The target is a YgiT-type zinc finger protein from Paenibacillaceae: MAVMKVRCARCGENVVLQVKQYIVNNAIAWSEAYSCVNCGNEVVSDDWGDQTPNEVRKAILEQEGEWELVILKHGENKSRFLRKLRDALSLTLQKVSDLCKKIPGTLIAGTFQEMLLLKIRLALPDEDISINRVK

The starting antibody Fv, numbered sequentially along each chain, is: VH: QVQLVQSGAEVKKPGASVKVSCKAFGYTLTKGVSHWVRQAPGQGLEWVGWISMAEGKTNYAQKFQGRVTMTRDTSISTAYMELSRLRSDDTAVYYCARPGYYYLALDIWGQGTMVTVSS VL: DIQMTQSPSSVSASVGDRVTIACRASESIENDLNWYQQRPGKAPQLLIYAASNLASGVPSRFSGSGSGTDFTLTINSLQPEDFATYYCQQDDKPPFTFGGGTKLEIK

Predicted structure:
Amino acid sequence: MAVMKVRCARCGENVVLQVKQYIVNNAIAWSEAYSCVNCGNEVVSDDWGDQTPNEVRKAILEQEGEWELVILKHGENKSRFLRKLRDALSLTLQKVSDLCKKIPGTLIAGTFQEMLLLKIRLALPDEDISINRVK
Amino acid sequence: QVQLVQSGAEVKKPGASVKVSCKAFGYTLTKGVSHWVRQAPGQGLEWVGWISMAEGKTNYAQKFQGRVTMTRDTSISTAYMELSRLRSDDTAVYYCARPGYYYLALDIWGQGTMVTVSS
Amino acid sequence: DIQMTQSPSSVSASVGDRVTIACRASESIENDLNWYQQRPGKAPQLLIYAASNLASGVPSRFSGSGSGTDFTLTINSLQPEDFATYYCQQDDKPPFTFGGGTKLEIK
């Protein structure tokens, strides 16, 4: 969970917004919450569907670190793997093919929950895929 | 796309009042705060105050306390700043601005309203 | 009130130069320091928030640093469109005071 300084929506005083990503319905979601000590306003909200707002994602990366998805083997059927990767990342087959050239190795990096969702979608054996914090 | 559009330029005599409006488009101005900042010709930026859109609570810089009144009408997504007992040194461009959702800084600014106070 | 002291008040530089602008607060404001760019006749535009974060669409040649009382805006490889006046602002506590401004003139 990361924190951000924002303005209270009711009174405008500084508040600490608590933010985190999580996975629901095979998609990235995020939650936001704060309590204002000045006016008593309490906000709790959850959202998903589109991309996590850039500022929220940046705070999570800065405070919880960047994580890499490492793949040792793409499994028995390369075409099936490439299709899964294309669908998961919404990229062209050429871009996905270029990413596949990094295997064995780091495929992509991002937030922990983003890497976890991609790992779930790829469904490789646990010995062939891992999520590691970038040093 | 969010946009703040301000009322037009005004010419006033000393002792009069002026009321500047700031209307939001592409965004409903029912929450958060609206800031007002002024800039005299050739001078720097000066914070005037803010108003909470939800509750109508205000915070004014001490320099303007007693002469400035900020109000809002959330039904038309509009904030107002009224400055009374005008003096020649109130001649300035008056801006409305709002903070971004995820940070404190003023992200979106109106185009400014020139208020000229002359006899 | 928190006083914001900005220096220099003006600077003349050539395209490609590195320019550094300083801002000092009269008391600690943690990282609650913003930088704005203002072209003549235009409203200010946000460049940097929370001391070091680039606002959306701002080129990477702009950077901010500092915390507490001393802050710096740096423009690497100055471009013709960077001709403007730059303001720092604290937003730790009201009144949210601005620095006096730095006018950047391109030779």
């Amino acid at each position: 969970m990361a924190v951000m300084k924002v303005r209270c929506a009711r009174c405008g005083e500084n508040v600490v917004l608590q933010v985190k990503q999580y996975i629901v319905n095979n998609a990235i979601a995020w939650s936001e919450a704060y309590s204002c000590v000045n006016c008593g306003n309490e906000v709790v909200s959850d959202d998903w569907g589109d991309q996590t707002p850039n500022e929220v994602r940046k705070a999570i990366l800065e405070q919880e670190g960047e994580w890499e998805l490492v793949i040792l083997k793409h499994g028995e059927n390369k075409s099936r793997f490439l299709r899964k990767l294309r669908d998961a990342l919404s990229l062209t087959l050429q871009k996905v093919s270029d990413l596949c050239k990094k295997i064995p190795g780091t495929l992509i990096a991002g937030t922990f929950q983003e890497m976890l969702l991609l790992k779930i979608r790829l469904a490789l054996p646990d010995e062939d895929i891992s999520i590691n914090r970038v040093k | 796309q969010v946009q703040l559009v301000q009322s037009g330029a005004e010419v006033k005599k000393p002792g009069a009042s002026v009321k500047v409006s700031c209307k939001a488009f592409g965004y409903t101005l029912t929450k958060g705060v609206s800031h007002w900042v002024r800039q005299a010709p050739g001078q720097g930026l000066e914070w005037v105050g803010w108003i909470s859109m939800a509750e109508g609570k205000t915070n004014y810089a001490q320099k303007f306390q007693g002469r400035v009144t900020m109000t809002r009408d959330t039904s038309i997504s509009t904030a107002y700043m009224e400055l009374s007992r005008l003096r020649s040194d109130d001649t300035a461009v008056y801006y409305c601005a709002r903070p971004g959702y995820y940070y404190l800084a003023l992200d979106i600014w109106g185009q400014g309203t020139m208020v000229t106070v002359s006899s | 009130d928190i006083q914001m002291t900005q220096s220099p008040s003006s600077v003349s530089a050539s395209v490609g130069d590195r320019v550094t602008i300083a801002c000092r607060a009269s008391e600690s404001i943690e990282n609650d320091l913003n930088w704005y760019q203002q072209r003549p006749g235009k409203a200010p535009q946000l460049l940097i928030y929370a001391a070091s974060n680039l606002a959306s669409g701002v080129p990477s040649r702009f950077s901010g640093s500092g915390s507490g009382t001393d802050f710096t805006l740096t423009i690497n490889s100055l471009q013709p469109e960077d001709f403007a006046t730059y303001y720092c602002q604290q937003d730790d506590k009201p009144p949210f005071t601005f620095g006096g401004g730095t006018k950047l003139e391109i030779k």

All structures and outcomes here come from computation, and none has been measured in the laboratory.

What happens if we combine heavy Y102K, light E30W and light F96Q? The predicted effect is strongly negative. In the parent sequence, heavy Y102 lies against target M4, L17, E32, P53, E55 and V56 and hydrogen-bonds to target E32. Light E30 forms a salt bridge with target K5, and light F96 rests on target R7. The variant cannot be placed reliably on the target, and we cannot blame any one replacement.

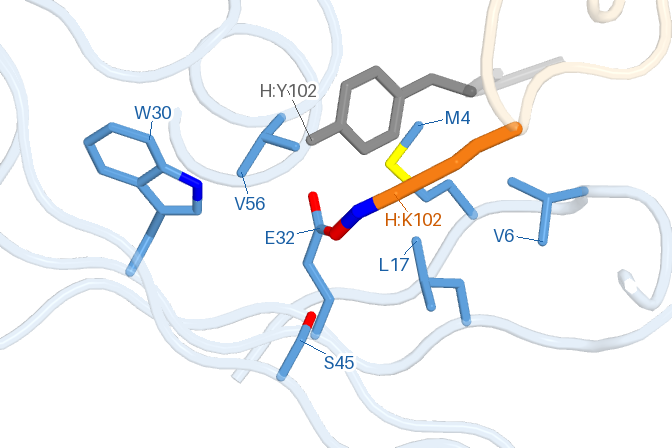
Heavy Y102K near target M4, L17, E32 and V56, with the old side chain gray, the new one orange and target residues blue. Throughout, dashed lines are the polar contacts of just the one model drawn; the discussion ignores those that don't recur across predictions.

How about heavy G32I and P99L with light F96D? This variant underperforms badly in silico. Heavy G32 normally makes a backbone-to-backbone hydrogen bond with target A9, while heavy P99 and light F96 both meet target R7. No dependable binding mode emerges after the change. Added bulk may prevent the backbones from approaching, though the replacements are not tested separately.

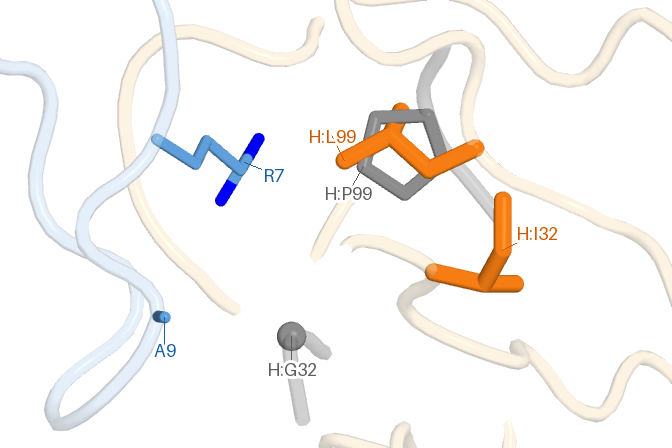
Heavy P99L and G32I beside target R7 and A9.

What does heavy Y103H do alone? Its predicted effect is positive, and this variant becomes the parent sequence. The tyrosine leans on target E55, in a helix, whereas the histidine only grazes the strand residues K5, V6 and R7 of the target. A smaller ring may let the loop settle more comfortably, but the contacts do not clearly explain the gain.

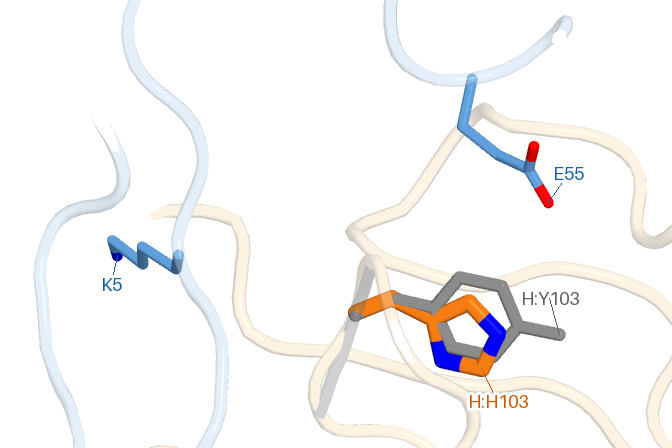
Heavy Y103H with target K5 and E55.

Where do heavy L104T and A105G with light F96L take us? The variant is expected to be a weaker binder. Heavy L104 covers target K5, V6, R7 and N14, of which threonine keeps only V6 and R7. Target R7 also loses heavy P99 and most of its contact with light position 96. Heavy position 105 makes no lasting contact either way. The thinner packing seems to outweigh a new backbone hydrogen bond from light D91 to target N14.

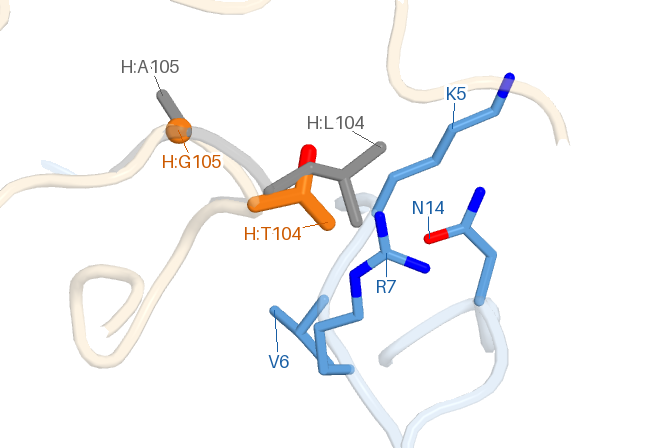
Heavy L104T and A105G near target K5, V6, R7 and N14.

What would you expect from heavy S52L? The predicted effect is large and negative. Serine sits against target C11, and leucine reaches target G12 as well. However, heavy G32 loses its backbone bond to target A9, heavy K31 leaves that same alanine, and heavy A54 leaves target R10. The larger side chain apparently gains its contact by pushing its neighbours off the target loop.

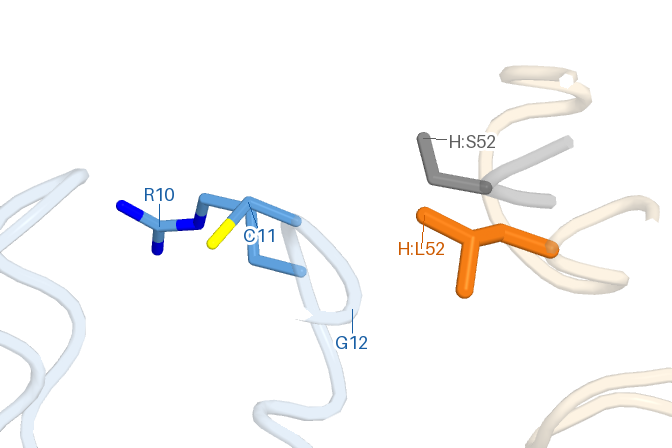
Heavy S52L beside target R10, C11 and G12.

Suppose we make heavy V33Y with light Y49V and N53I? We get what is expected to be a much weaker binder. Heavy V33 rests on target G12, while the tyrosine lies along target C8, A9 and G12 and hydrogen-bonds to their backbone. The light replacements give up faint contacts with target E55 and E62.

The binder also shifts, losing its hold on target A9 through heavy K31 and G32 and bringing heavy D107 near target E55, a like charge. New hydrogen bonds may count for little when the surrounding fit is disturbed.

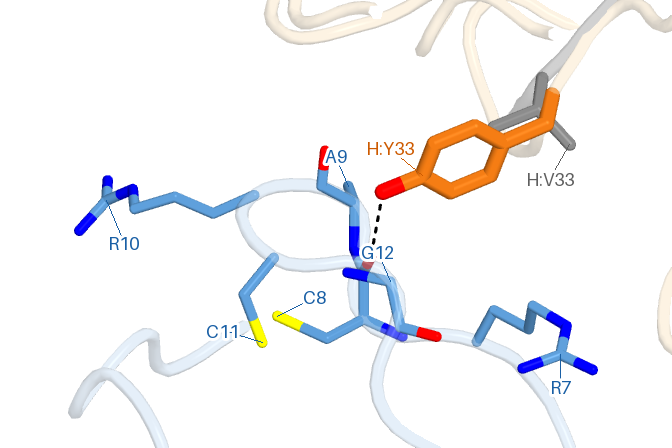
Heavy V33Y near target C8, A9 and G12, with the old binder laid onto the new pose.

What follows from heavy Y102F, which removes a hydroxyl group? The variant underperforms by a wide margin in silico. Phenylalanine keeps the aromatic ring but cannot make the tyrosine's hydrogen bond to target E32, and the modelled complex becomes unreliable. This suggests that the hydroxyl helps anchor the ring in its partly hydrophobic, partly acidic site.

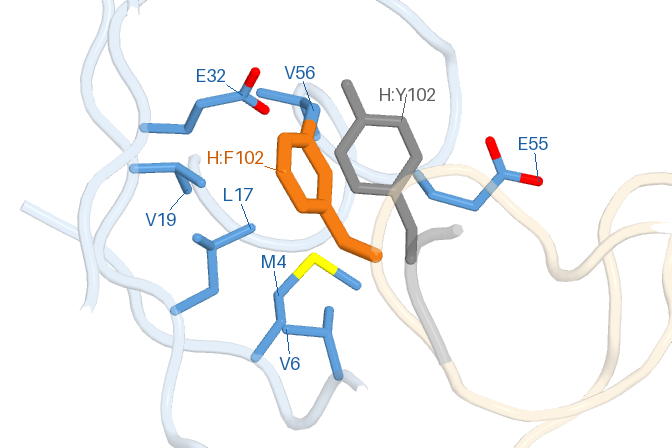
Heavy Y102F among target M4, L17, E32, E55 and V56.

How do heavy W50N and A54W fare with light D32E? Their predicted effect is strongly negative. Heavy W50 spreads across target R7, G12 and E13, and asparagine holds none of them. Heavy position 54 still meets target R10, light position 32 keeps its salt bridge to target K5, and heavy E55 gains contact with target C11. Loss of the broad ring at heavy position 50 is a plausible cause, although it is not isolated.

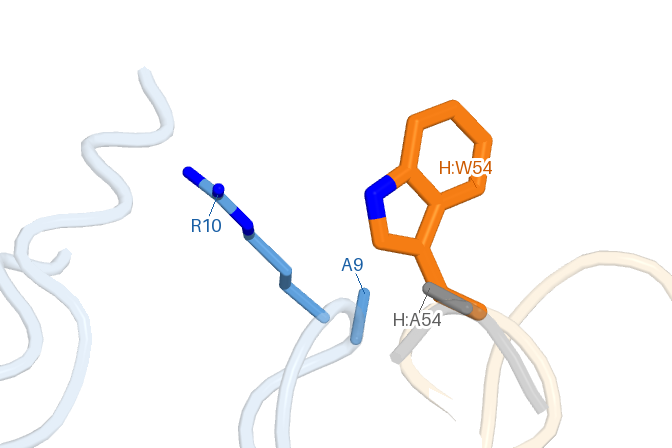
Heavy A54W beside target A9 and R10.

And heavy L104T by itself? It is expected to give a much weaker binder. Threonine retains the leucine's contacts with target K5, V6 and R7 but does not reach target N14. Being shorter and more polar, it probably covers this strand surface less well. The contacts leave unexplained why it costs more alone than in the earlier combination.

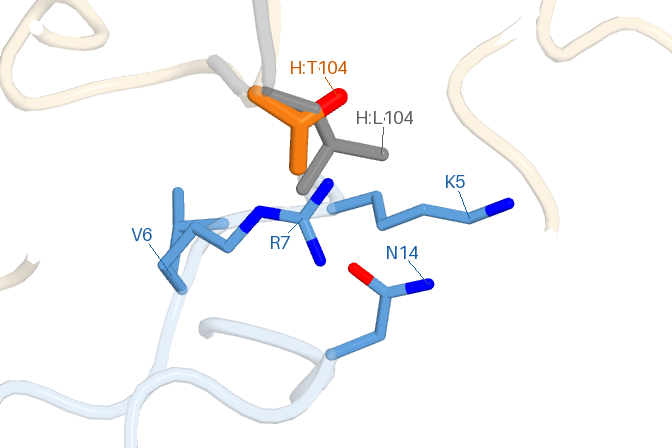
Heavy L104T with target K5, V6, R7 and N14.

What difference does light N53F make? The variant underperforms in silico. Both asparagine and phenylalanine merely brush target E62, so the contacts offer no clear reason. A hydrophobic ring may simply be a poor match for this charged helix surface.

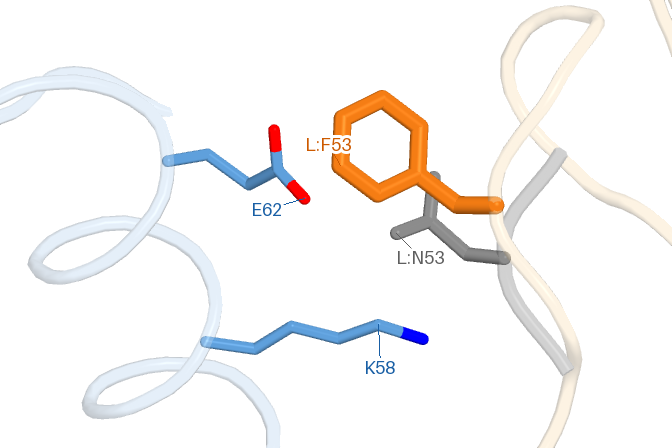
Light N53F near target K58 and E62.

What if heavy G32E and S52W accompany light N31D? The predicted effect is sharply negative. In the parent sequence, these positions supply the backbone bond to target A9, packing against target C11 and a glancing contact with target K5, respectively. The variant finds no convincing placement. Crowding at the target loop would fit the heavy S52L result, but the added charges could also matter.

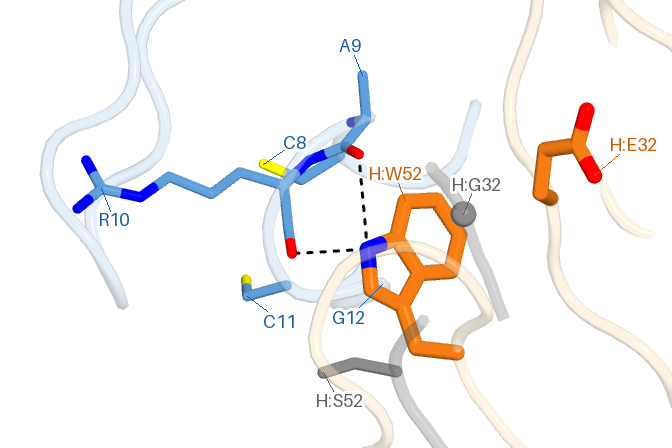
Heavy S52W and G32E along the target stretch from C8 to G12.

How does the combination of heavy G32L, heavy S52D and light D91T compare? It underperforms the parent sequence severely in silico. The small heavy residues facing target A9 and C11 are again replaced, along with light D91, which only skims target R7 and N14. With no trustworthy complex, we cannot read the new contacts. Every variant replacing heavy G32 fares poorly, though each carries other replacements too.

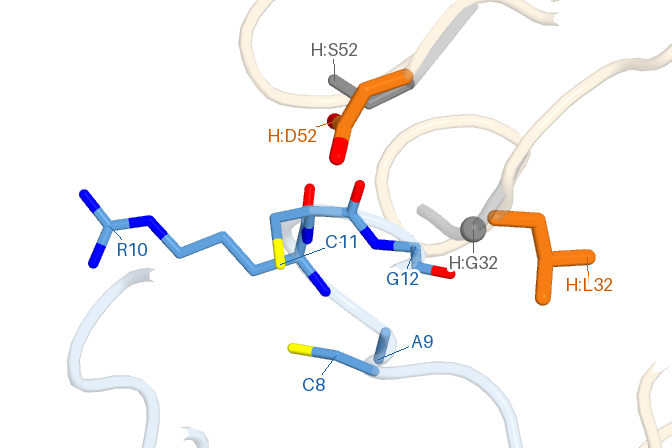
Heavy S52D and G32L near target A9, R10 and C11, with the variant laid onto the earlier design's pose.

What comes of adding a single carbon through heavy V33I? The variant is expected to be a weaker binder. Isoleucine rests on target G12 just as valine does, yet heavy K31, S52 and A54 lose their respective contacts with target A9, C11 and R10. As with tyrosine here, extra volume appears to disturb the fit along the loop.

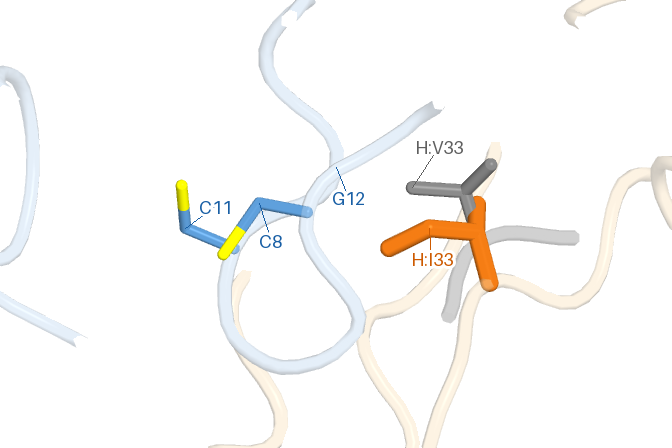
Heavy V33I beside target C8, C11 and G12.

How does the design respond to heavy L104A? The predicted effect is very negative. Leucine spans target K5, V6, R7 and N14, whereas the alanine variant has no well-defined bound position. Alanine is nonpolar too, so together with threonine it suggests that this site needs a side chain with enough reach.

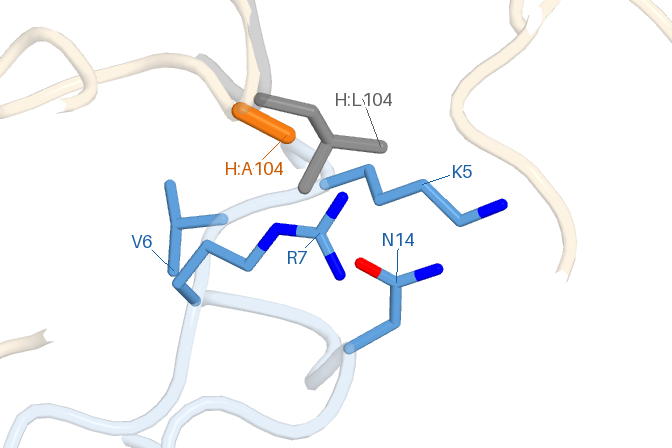
Heavy L104A with target K5, V6, R7 and N14.

What do you make of heavy S34V, A54D and Y101K together? This variant outperforms in silico, and all three replacements enter the parent sequence. Heavy position 34 has no persistent target contact before or after. Heavy D54 keeps the alanine's contact with target R10, and heavy K101 trades the tyrosine's hydrogen bond to target E32 for faint contacts with target V6 and E32. Both new charges lie near opposite ones, which may help, but neither forms a modelled salt bridge, and no single replacement can take the credit.

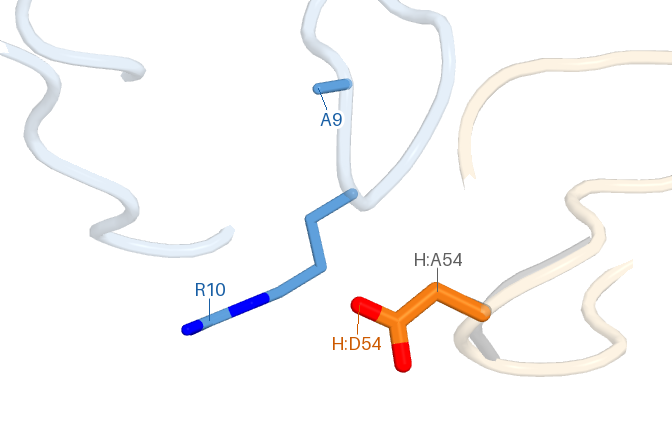
Heavy A54D beside target A9 and R10.

Where does heavy E55S leave us? The predicted effect is about neutral, and the parent sequence is kept. Glutamate lies against target R10, serine scarcely reaches it, and heavy S52 loses contact with target C11. These contacts seem dispensable here, perhaps because heavy D54 still meets the arginine.

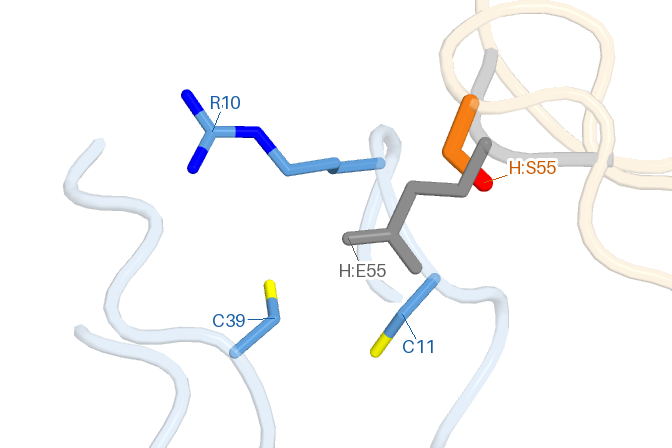
Heavy E55S near target R10, C11 and C39.

What happens with heavy T28G and L104T plus light N53H? The variant is expected to be a weaker binder. Heavy position 28 has no steady contact in either form, and the threonine at heavy 104 again misses target N14. Light position 53 switches its hydrogen bond from target K58 to E62. Light E30 also loses its salt bridge to target K5, and light D92 its backbone bond to target N14. The result agrees with the other heavy L104 variants, though the blame may be shared.

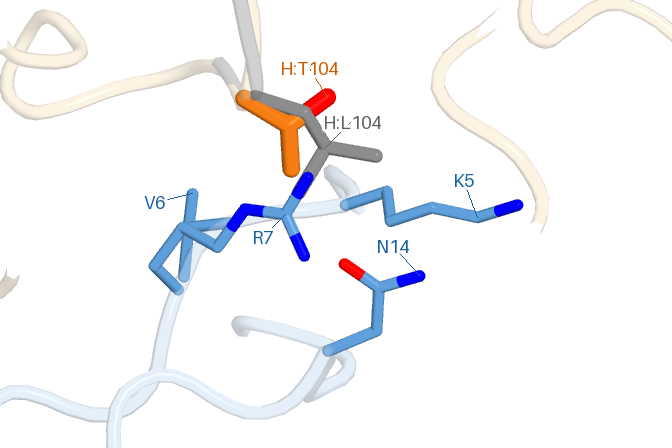
Heavy L104T near target K5, V6, R7 and N14.

The best design therefore carries heavy S34V, A54D, Y101K and Y103H. It far outperforms the starting design in silico, and its interface is predicted with moderate confidence.

Its sequence is: VH: QVQLVQSGAEVKKPGASVKVSCKAFGYTLTKGVVHWVRQAPGQGLEWVGWISMDEGKTNYAQKFQGRVTMTRDTSISTAYMELSRLRSDDTAVYYCARPGKYHLALDIWGQGTMVTVSS VL: DIQMTQSPSSVSASVGDRVTIACRASESIENDLNWYQQRPGKAPQLLIYAASNLASGVPSRFSGSGSGTDFTLTINSLQPEDFATYYCQQDDKPPFTFGGGTKLEIK

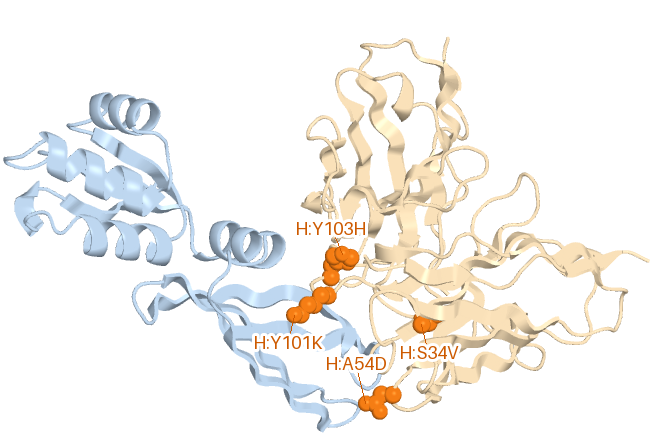
The whole final complex, with the target pale blue, the binder pale orange and side chains that differ from the start as orange spheres.

So what does this target want from a binder? The predictions most clearly favor tyrosine at heavy 102, with its ring against target M4, L17, P53 and V56 and its hydroxyl available to target E32, and leucine at heavy 104, spanning target K5, V6, R7 and N14. With less direct evidence, they favor keeping the rings of heavy W50, heavy P99 and light F96 around target R7, and the acidic light E30 and D32 beside target K5.

Along the target stretch from A9 to G12, they favor compact residues: glycine at heavy 32, valine at heavy 33 and serine at heavy 52. They also prefer histidine at heavy 103, a polar asparagine at light 53 facing target K58, and heavy V34, D54 and K101 as a set, while heavy 55 tolerates serine. They argue against shortening heavy L104, removing the hydroxyl of heavy Y102, putting a hydrophobic ring at light 53, or adding bulk where the heavy chain fits closely against the target loop.